Designing a nanobody against an LppU family lipoprotein

The target is a putative LppU family lipoprotein from Mycolicibacterium: MQAGDCLKMSGTFERPEATRAVCGSDESNYKVLSTVTDSDLCPVDVDTYYSVRSAFSDETQTLCLDIDWIVGGCMNVDPENDSDPYRVDCADSSAPHRQRATEVLRGVSNVDQCASGVGYAYSERQFTVCVEDVS

The starting nanobody, numbered sequentially like the target: DVQLQESGGGSVQAGGSLTLSCTASGLSSPIHRGGWYRQAPGKERELIATIIRARPPKYKDSVQGRFIITRDNTGDNTKSTVTLQMNRLKPEDTAVYYCNTVDRYTREETWGQGTRVTVSS

Co-folded model of the target and the binder:
Amino acid sequence: MQAGDCLKMSGTFERPEATRAVCGSDESNYKVLSTVTDSDLCPVDVDTYYSVRSAFSDETQTLCLDIDWIVGGCMNVDPENDSDPYRVDCADSSAPHRQRATEVLRGVSNVDQCASGVGYAYSERQFTVCVEDVS
Amino acid sequence: DVQLQESGGGSVQAGGSLTLSCTASGLSSPIHRGGWYRQAPGKERELIATIIRARPPKYKDSVQGRFIITRDNTGDNTKSTVTLQMNRLKPEDTAVYYCNTVDRYTREETWGQGTRVTVSS
């Protein structure tokens, strides 16, 4: 997995699973920002991470991950962060926490410029994903 | 504003155990990530354990198998507790330990004031 690749993160808390996915596809929920080793850290503002341990080198590699937002598309995002987000039709009433990405603001780390006043600010990397709740 | 209250530090003999606790209060939104860092004298601060709610904890190799980070799964609104159980302590674990939390939406960090751990041989 390289920076810019996308994946489907699934499975359970104790046994998470990651599989490669086409960015923006229905299966994709995360995009790879970077890959780091144990001596390095993901930026503190990443959405999540996924670590794998090599059997040959005892080296752990960590994928630093952001939600694969597509402007105009919807994700169901758990407000408690107890489960992974998933891509969903904006009108799918079976998904209780649907948010549509409306804009990505560069150089901005707050939601004041979002029309909705709602979004995810990334304070270290200085960008903001504006969303609107459509549930 | 979010405030972190750390406790549980102190002095212990090599081979002993300590439990550090960090309670975040004043939360207006959930915590995204909890973490424990340490800084030994003359060294840079290093991340030793981290936990995101929907992921297994991640540890620095030097503490893997000896330290256990946990997060309170009860209470879900204005308080959260992040705990570090430290077992089989070594003199090399002597450091100031800092709790760190990252906000769910803004990804801003909040830091505790630090708690000193001294491990005697």

All structures and binding effects here come from computation, not experiment.

What does p.Tyr105Arg do in the binder's CDR3? Prediction: the effect is strongly negative. Tyr105 lies against target Tyr120 and pairs backbones with target Ala121. Arginine gives up the aromatic ring, and the complex can no longer be modelled reliably.

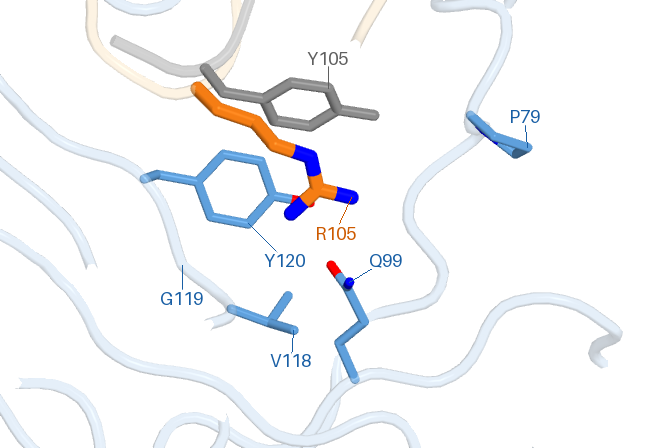
p.Tyr105Arg near target Gly119 and Tyr120, with the old side chain gray, the new one orange and target residues blue. These views use one predicted model apiece and draw its polar contacts as dashes; the description keeps to bonds found in a majority of the models.

How does p.Ala54Met fare in CDR2? Prediction: it ranks lower. Ala54 only grazes target Phe13, Asn81 and Asp82. The variant's placement is uncertain, perhaps because methionine needs more room.

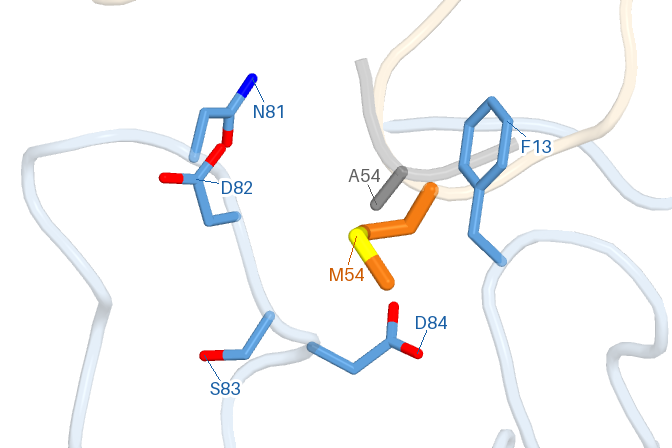
p.Ala54Met near target Phe13, Asn81 and Asp82.

What about p.Arg33Met in CDR1 with p.Arg107Ile and p.Glu108Leu in CDR3? Prediction: the variant binds far more weakly. Binder Arg33 and Glu108 are peripheral, but Arg107 forms a salt bridge with target Asp47 and hydrogen-bonds to the Asp45 and Val46 backbone. Isoleucine's side chain can do neither, a plausible but unisolated reason why no clear complex emerges.

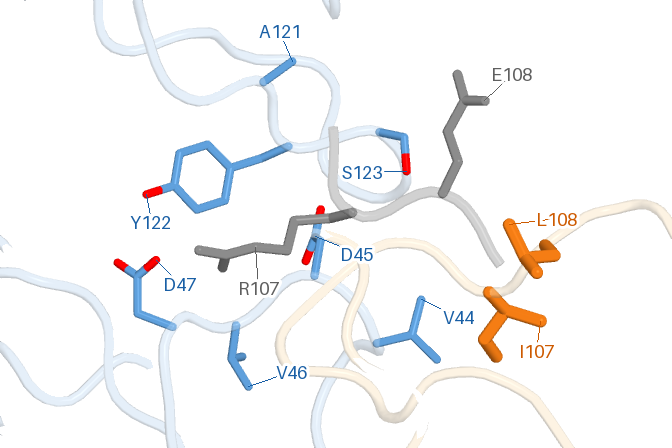
p.Arg107Ile and p.Glu108Leu, overlaid on the baseline pose near target Asp45, Asp47 and Ser123.

The next trial combines p.His32Tyr and p.Arg33Asn in CDR1 with p.Tyr105Trp; what follows? Prediction: a much lower rank. Binder His32 hydrogen-bonds to the backbone of target Val46 and Asp47. Larger rings at 32 and 105 may crowd the interface, but the model is too uncertain to assign blame.

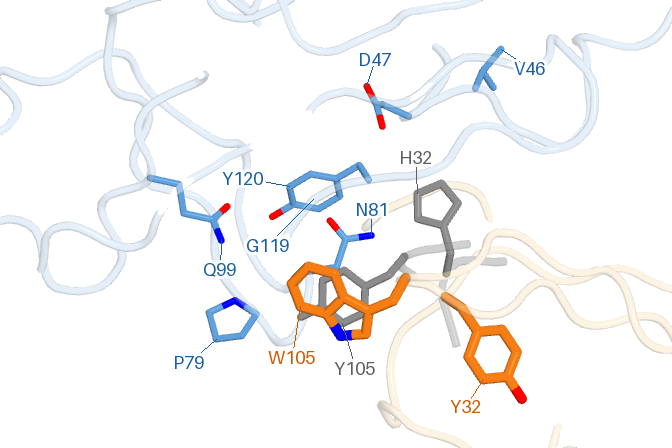
p.Tyr105Trp and p.His32Tyr, overlaid on the baseline pose near target Val46, Asp47 and Tyr120.

How does CDR2 respond to p.Arg55Asn? Prediction: the effect is strongly negative. Arg55 rests against target Tyr49, hydrogen-bonds to its backbone and forms a salt bridge with Asp84. Asparagine is shorter and uncharged, and the variant finds no dependable binding position.

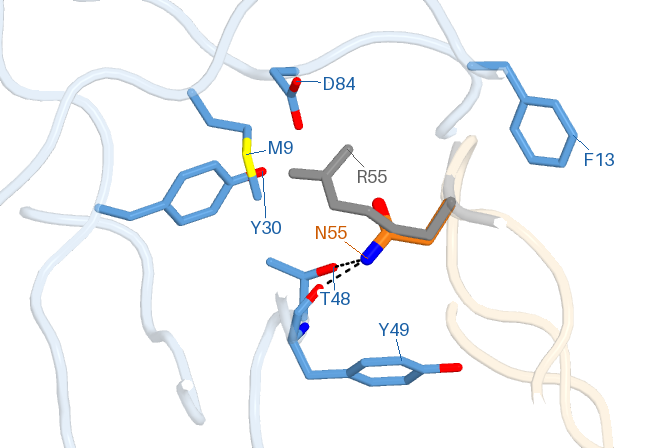
p.Arg55Asn near target Tyr49 and Asp84.

And p.Arg55Met together with CDR3's p.Thr106Lys? Prediction: this pair ranks far lower. Methionine is long but cannot form the salt bridge to target Asp84, while binder Thr106 only brushes target residues 121 to 123. The complex is unresolved, and either replacement could be responsible.

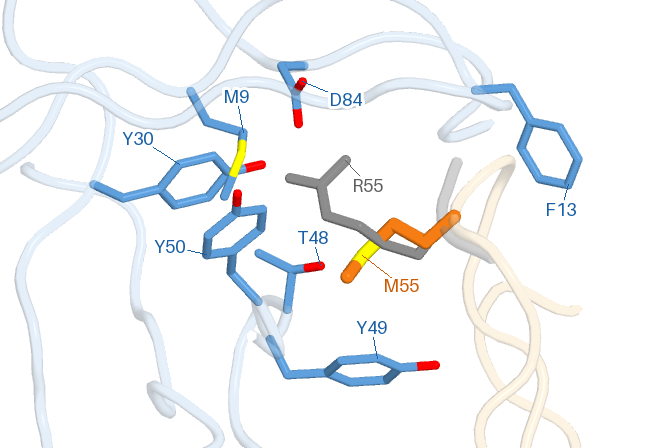
p.Arg55Met, overlaid on the baseline pose near target Tyr49 and Asp84.

What happens with p.Pro56Met in CDR2? Prediction: much weaker binding. Pro56 sits against target Pro16, and its backbone hydrogen-bonds to target Tyr49. Methionine yields no trustworthy pose, possibly because proline's rigid ring shapes the loop.

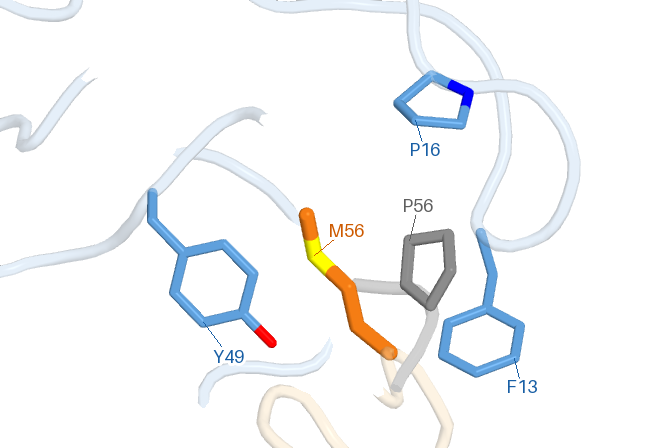
p.Pro56Met, overlaid on the baseline pose near target Pro16 and Tyr49.

What does p.His32Asn bring to CDR1? Prediction: the effect is positive, and this variant becomes the baseline. Asparagine keeps histidine's hydrogen bond to the target Asp47 backbone but drops the one to Val46. Binder Arg53 and Pro56 also lose contacts, so the contacts do not explain the gain.

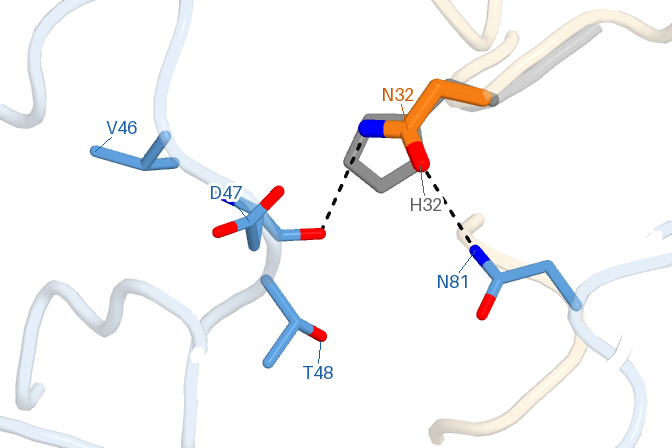
p.His32Asn near target Val46, Asp47 and Asn81.

How do p.Pro30Val in CDR1 and p.Ile52Glu and p.Arg55Ile in CDR2 fare together? Prediction: they rank far lower. Binder Pro30 hardly reaches target Pro79, whereas Ile52 nestles against target Thr48 and Tyr49. Burying a charge there could be costly, as could removing Arg55's salt bridge, but no reliable model distinguishes these causes.

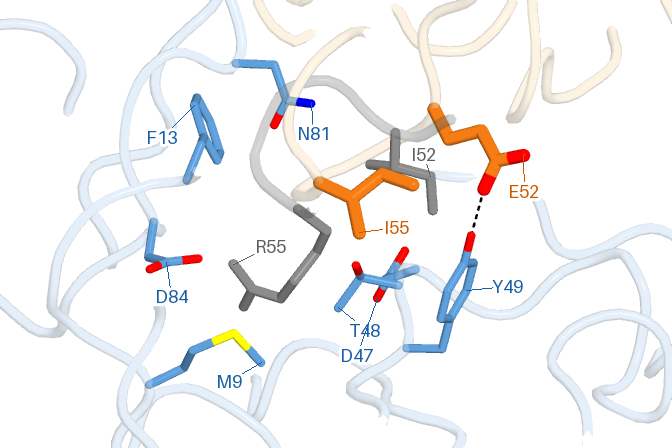
p.Arg55Ile and p.Ile52Glu near target Thr48, Tyr49 and Asp84.

What comes of combining p.Arg55Ser, p.Tyr105Arg and p.Arg107Lys? Prediction: the variant binds more tightly, and all three enter the baseline. Ser55 still touches target Tyr49 but loses the Asp84 salt bridge. Arg105 preserves tyrosine's contacts with target Tyr120 and Ala121. Lys107 keeps the salt bridge to target Asp47, though not arginine's hydrogen bonds, and binder Pro30 gains contact with target Glu80 and Asn81. No single replacement can take credit, and since p.Tyr105Arg ranked far lower alone, context evidently matters.

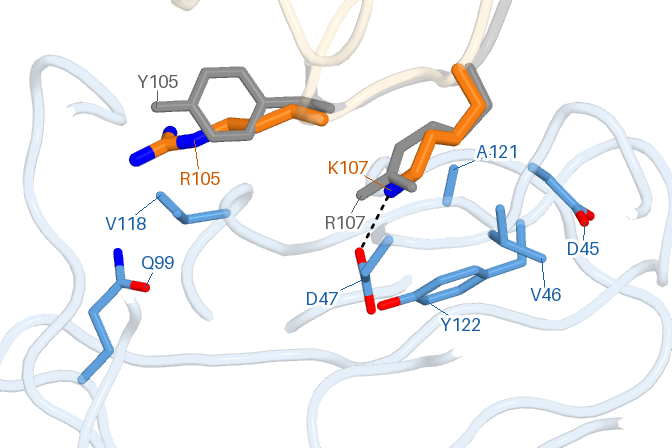
p.Arg107Lys and p.Tyr105Arg near target Asp47, Ala121 and Tyr122.

What about p.Asn32Pro, p.Arg33Pro and p.Ser55Leu? Prediction: a large negative effect, with no settled pose. Proline cannot donate Asn32's hydrogen bonds, which in this baseline reach the backbone of both target Val46 and Asp47. Consecutive prolines may also distort CDR1, and leucine adds bulk beside target Tyr49.

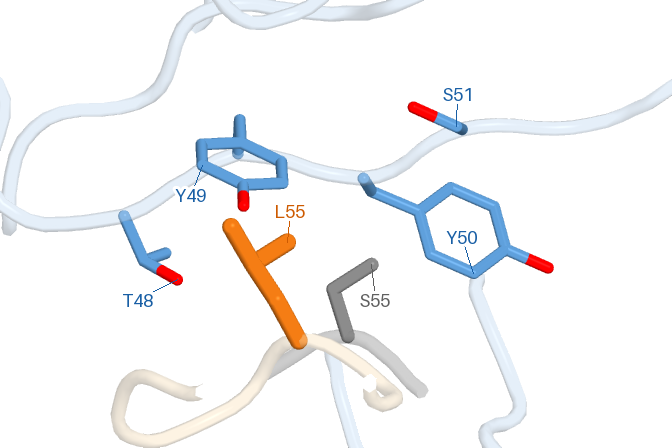
p.Ser55Leu, overlaid on the baseline pose near target Tyr49 and Tyr50.

Where does a trial of p.Asn32Ile with p.Arg105Trp land? Prediction: far lower than the baseline. Isoleucine removes the amide that bonds to the target backbone, and tryptophan puts a broad ring where arginine meets target Tyr120. Either could explain the poorly defined complex.

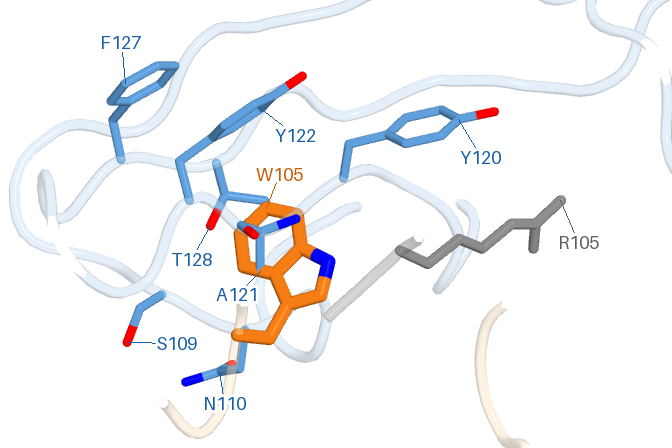
p.Arg105Trp, overlaid on the baseline pose near target Tyr120 and Ala121.

What does p.Asn32His, a return to the original residue, do? Prediction: binding is much weaker, and the pose becomes uncertain. Histidine bonded to target Val46 and Asp47 in the starting design, so hydrogen bonding alone cannot explain this. The smaller asparagine may simply fit better, especially after the other replacements.

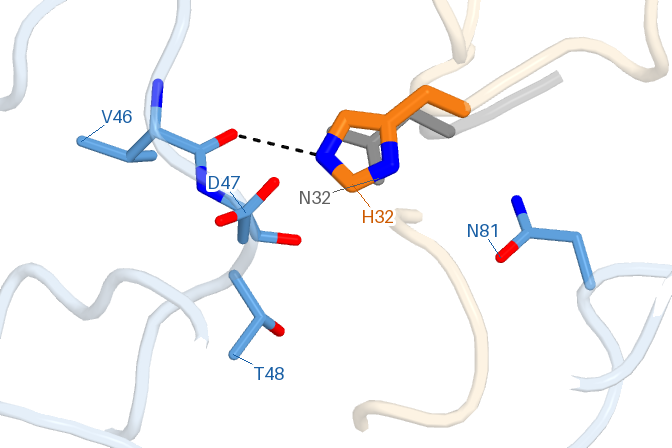
p.Asn32His near target Val46, Asp47 and Asn81.

How do p.Thr50Arg and p.Ala54Val in CDR2 work with p.Arg105Leu? Prediction: the combined effect is strongly negative. Binder Thr50 skims target Tyr49, Ala54 now rests against target Thr48, and Arg105 lies along target Tyr120. Both CDR2 replacements add volume, so crowding is one possible reason no credible complex forms.

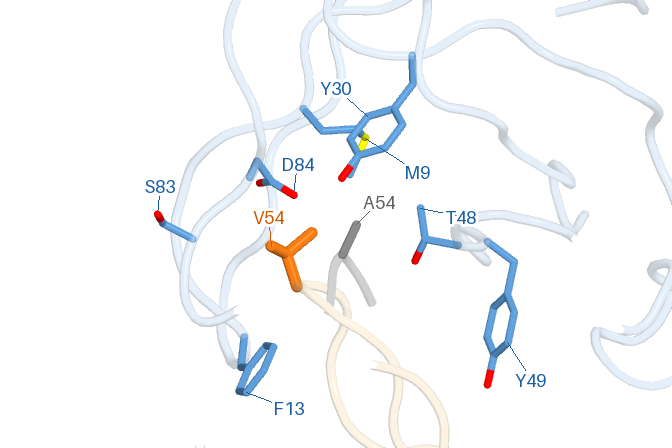
p.Ala54Val, overlaid on the baseline pose near target Thr48, Tyr49 and Asp84.

What results from p.Lys58Glu in CDR2 with p.Arg104Phe in CDR3? Prediction: the pair ranks higher and joins the baseline. Phe104 gives up arginine's hydrogen bond to the target Asp78 backbone, keeps contact with Asn81 and adds Val77 and Tyr120, suitable partners for a hydrophobic ring. Glu58 still hydrogen-bonds to target Ser39, but turns a salt bridge with Asp38 into a like-charge encounter. Elsewhere, binder Thr50 and Arg53 gain hydrogen bonds to target Tyr49 and Tyr30, respectively. Phenylalanine seems the likelier contributor, though it is not tested alone.

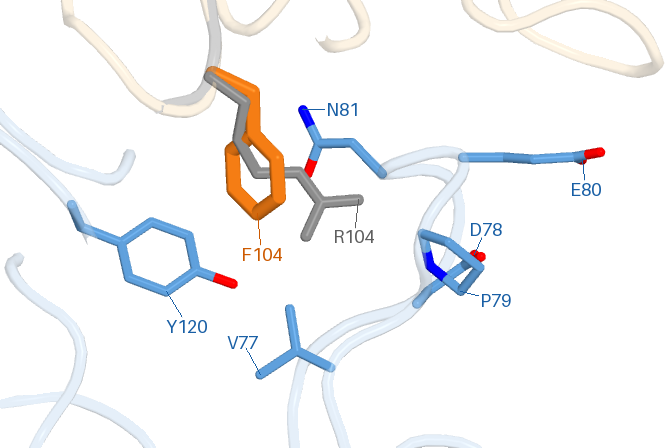
p.Arg104Phe near target Val77, Asn81 and Tyr120.

What do p.Ala54Ser in CDR2 and p.Asp103Gly in CDR3 change? Prediction: the rank is about the same, so the baseline stays. Serine keeps alanine's contact with target Thr48 and adds hydrogen bonds to Thr48 and Asp84, while binder Ser55 loses touch with target Tyr50. Neither residue at binder position 103 steadily meets the target. Added hydrogen bonds need not bring a net gain.

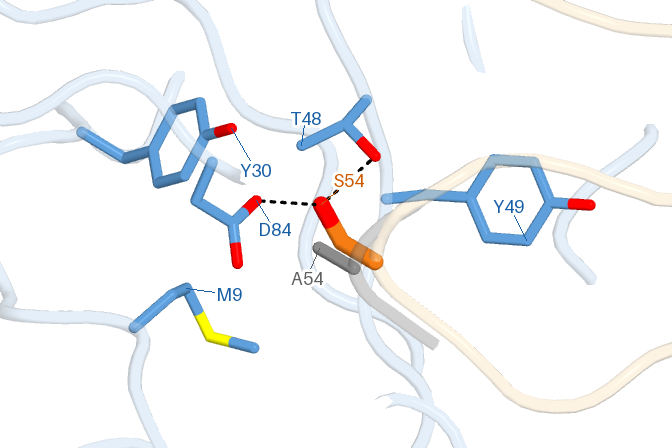
p.Ala54Ser near target Thr48 and Asp84.

The best design carries p.His32Asn, p.Arg55Ser, p.Lys58Glu, p.Arg104Phe, p.Tyr105Arg and p.Arg107Lys, and ranks far higher than the start, with a confidently modelled interface: DVQLQESGGGSVQAGGSLTLSCTASGLSSPINRGGWYRQAPGKERELIATIIRASPPEYKDSVQGRFIITRDNTGDNTKSTVTLQMNRLKPEDTAVYYCNTVDFRTKEETWGQGTRVTVSS

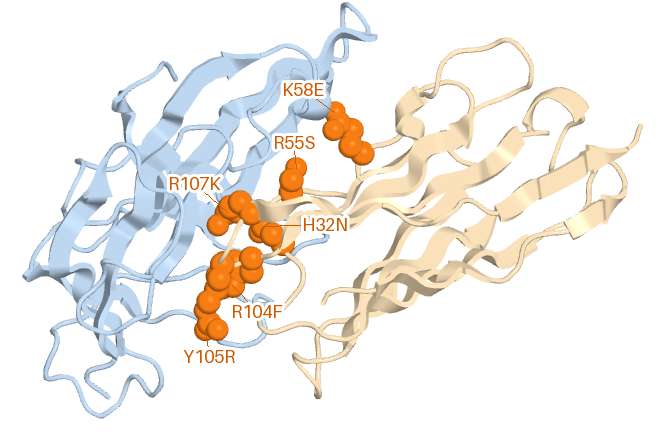
The final complex, with the target pale blue, the binder pale orange and changed side chains as orange spheres.

For this target, the predictions favor a compact hydrogen-bond donor at binder position 32, with asparagine facing the target's Val46 and Asp47 backbone. Around the target strand holding Thr48 and Tyr49, they favor a CDR2 with hydrophobic Ile52, a small residue at 54, Pro56 and, in the final combination, Ser55. Binder Arg53 and framework Arg71, both unvaried, complement the acidic target loop at Asp84 and Asp82.

In CDR3, the favored combination has an aromatic ring at 104 near target Val77 and Tyr120, Arg105 pairing backbones with target Ala121, and a positive charge at 107 for target Asp47. The predictions disfavor bulky or nonpolar residues at binder position 32, methionine at 54 or 56 and asparagine at 55. Combinations that put a charge at 52, tryptophan at 105 or a nonpolar residue at 107 also rank poorly, although those replacements are never isolated.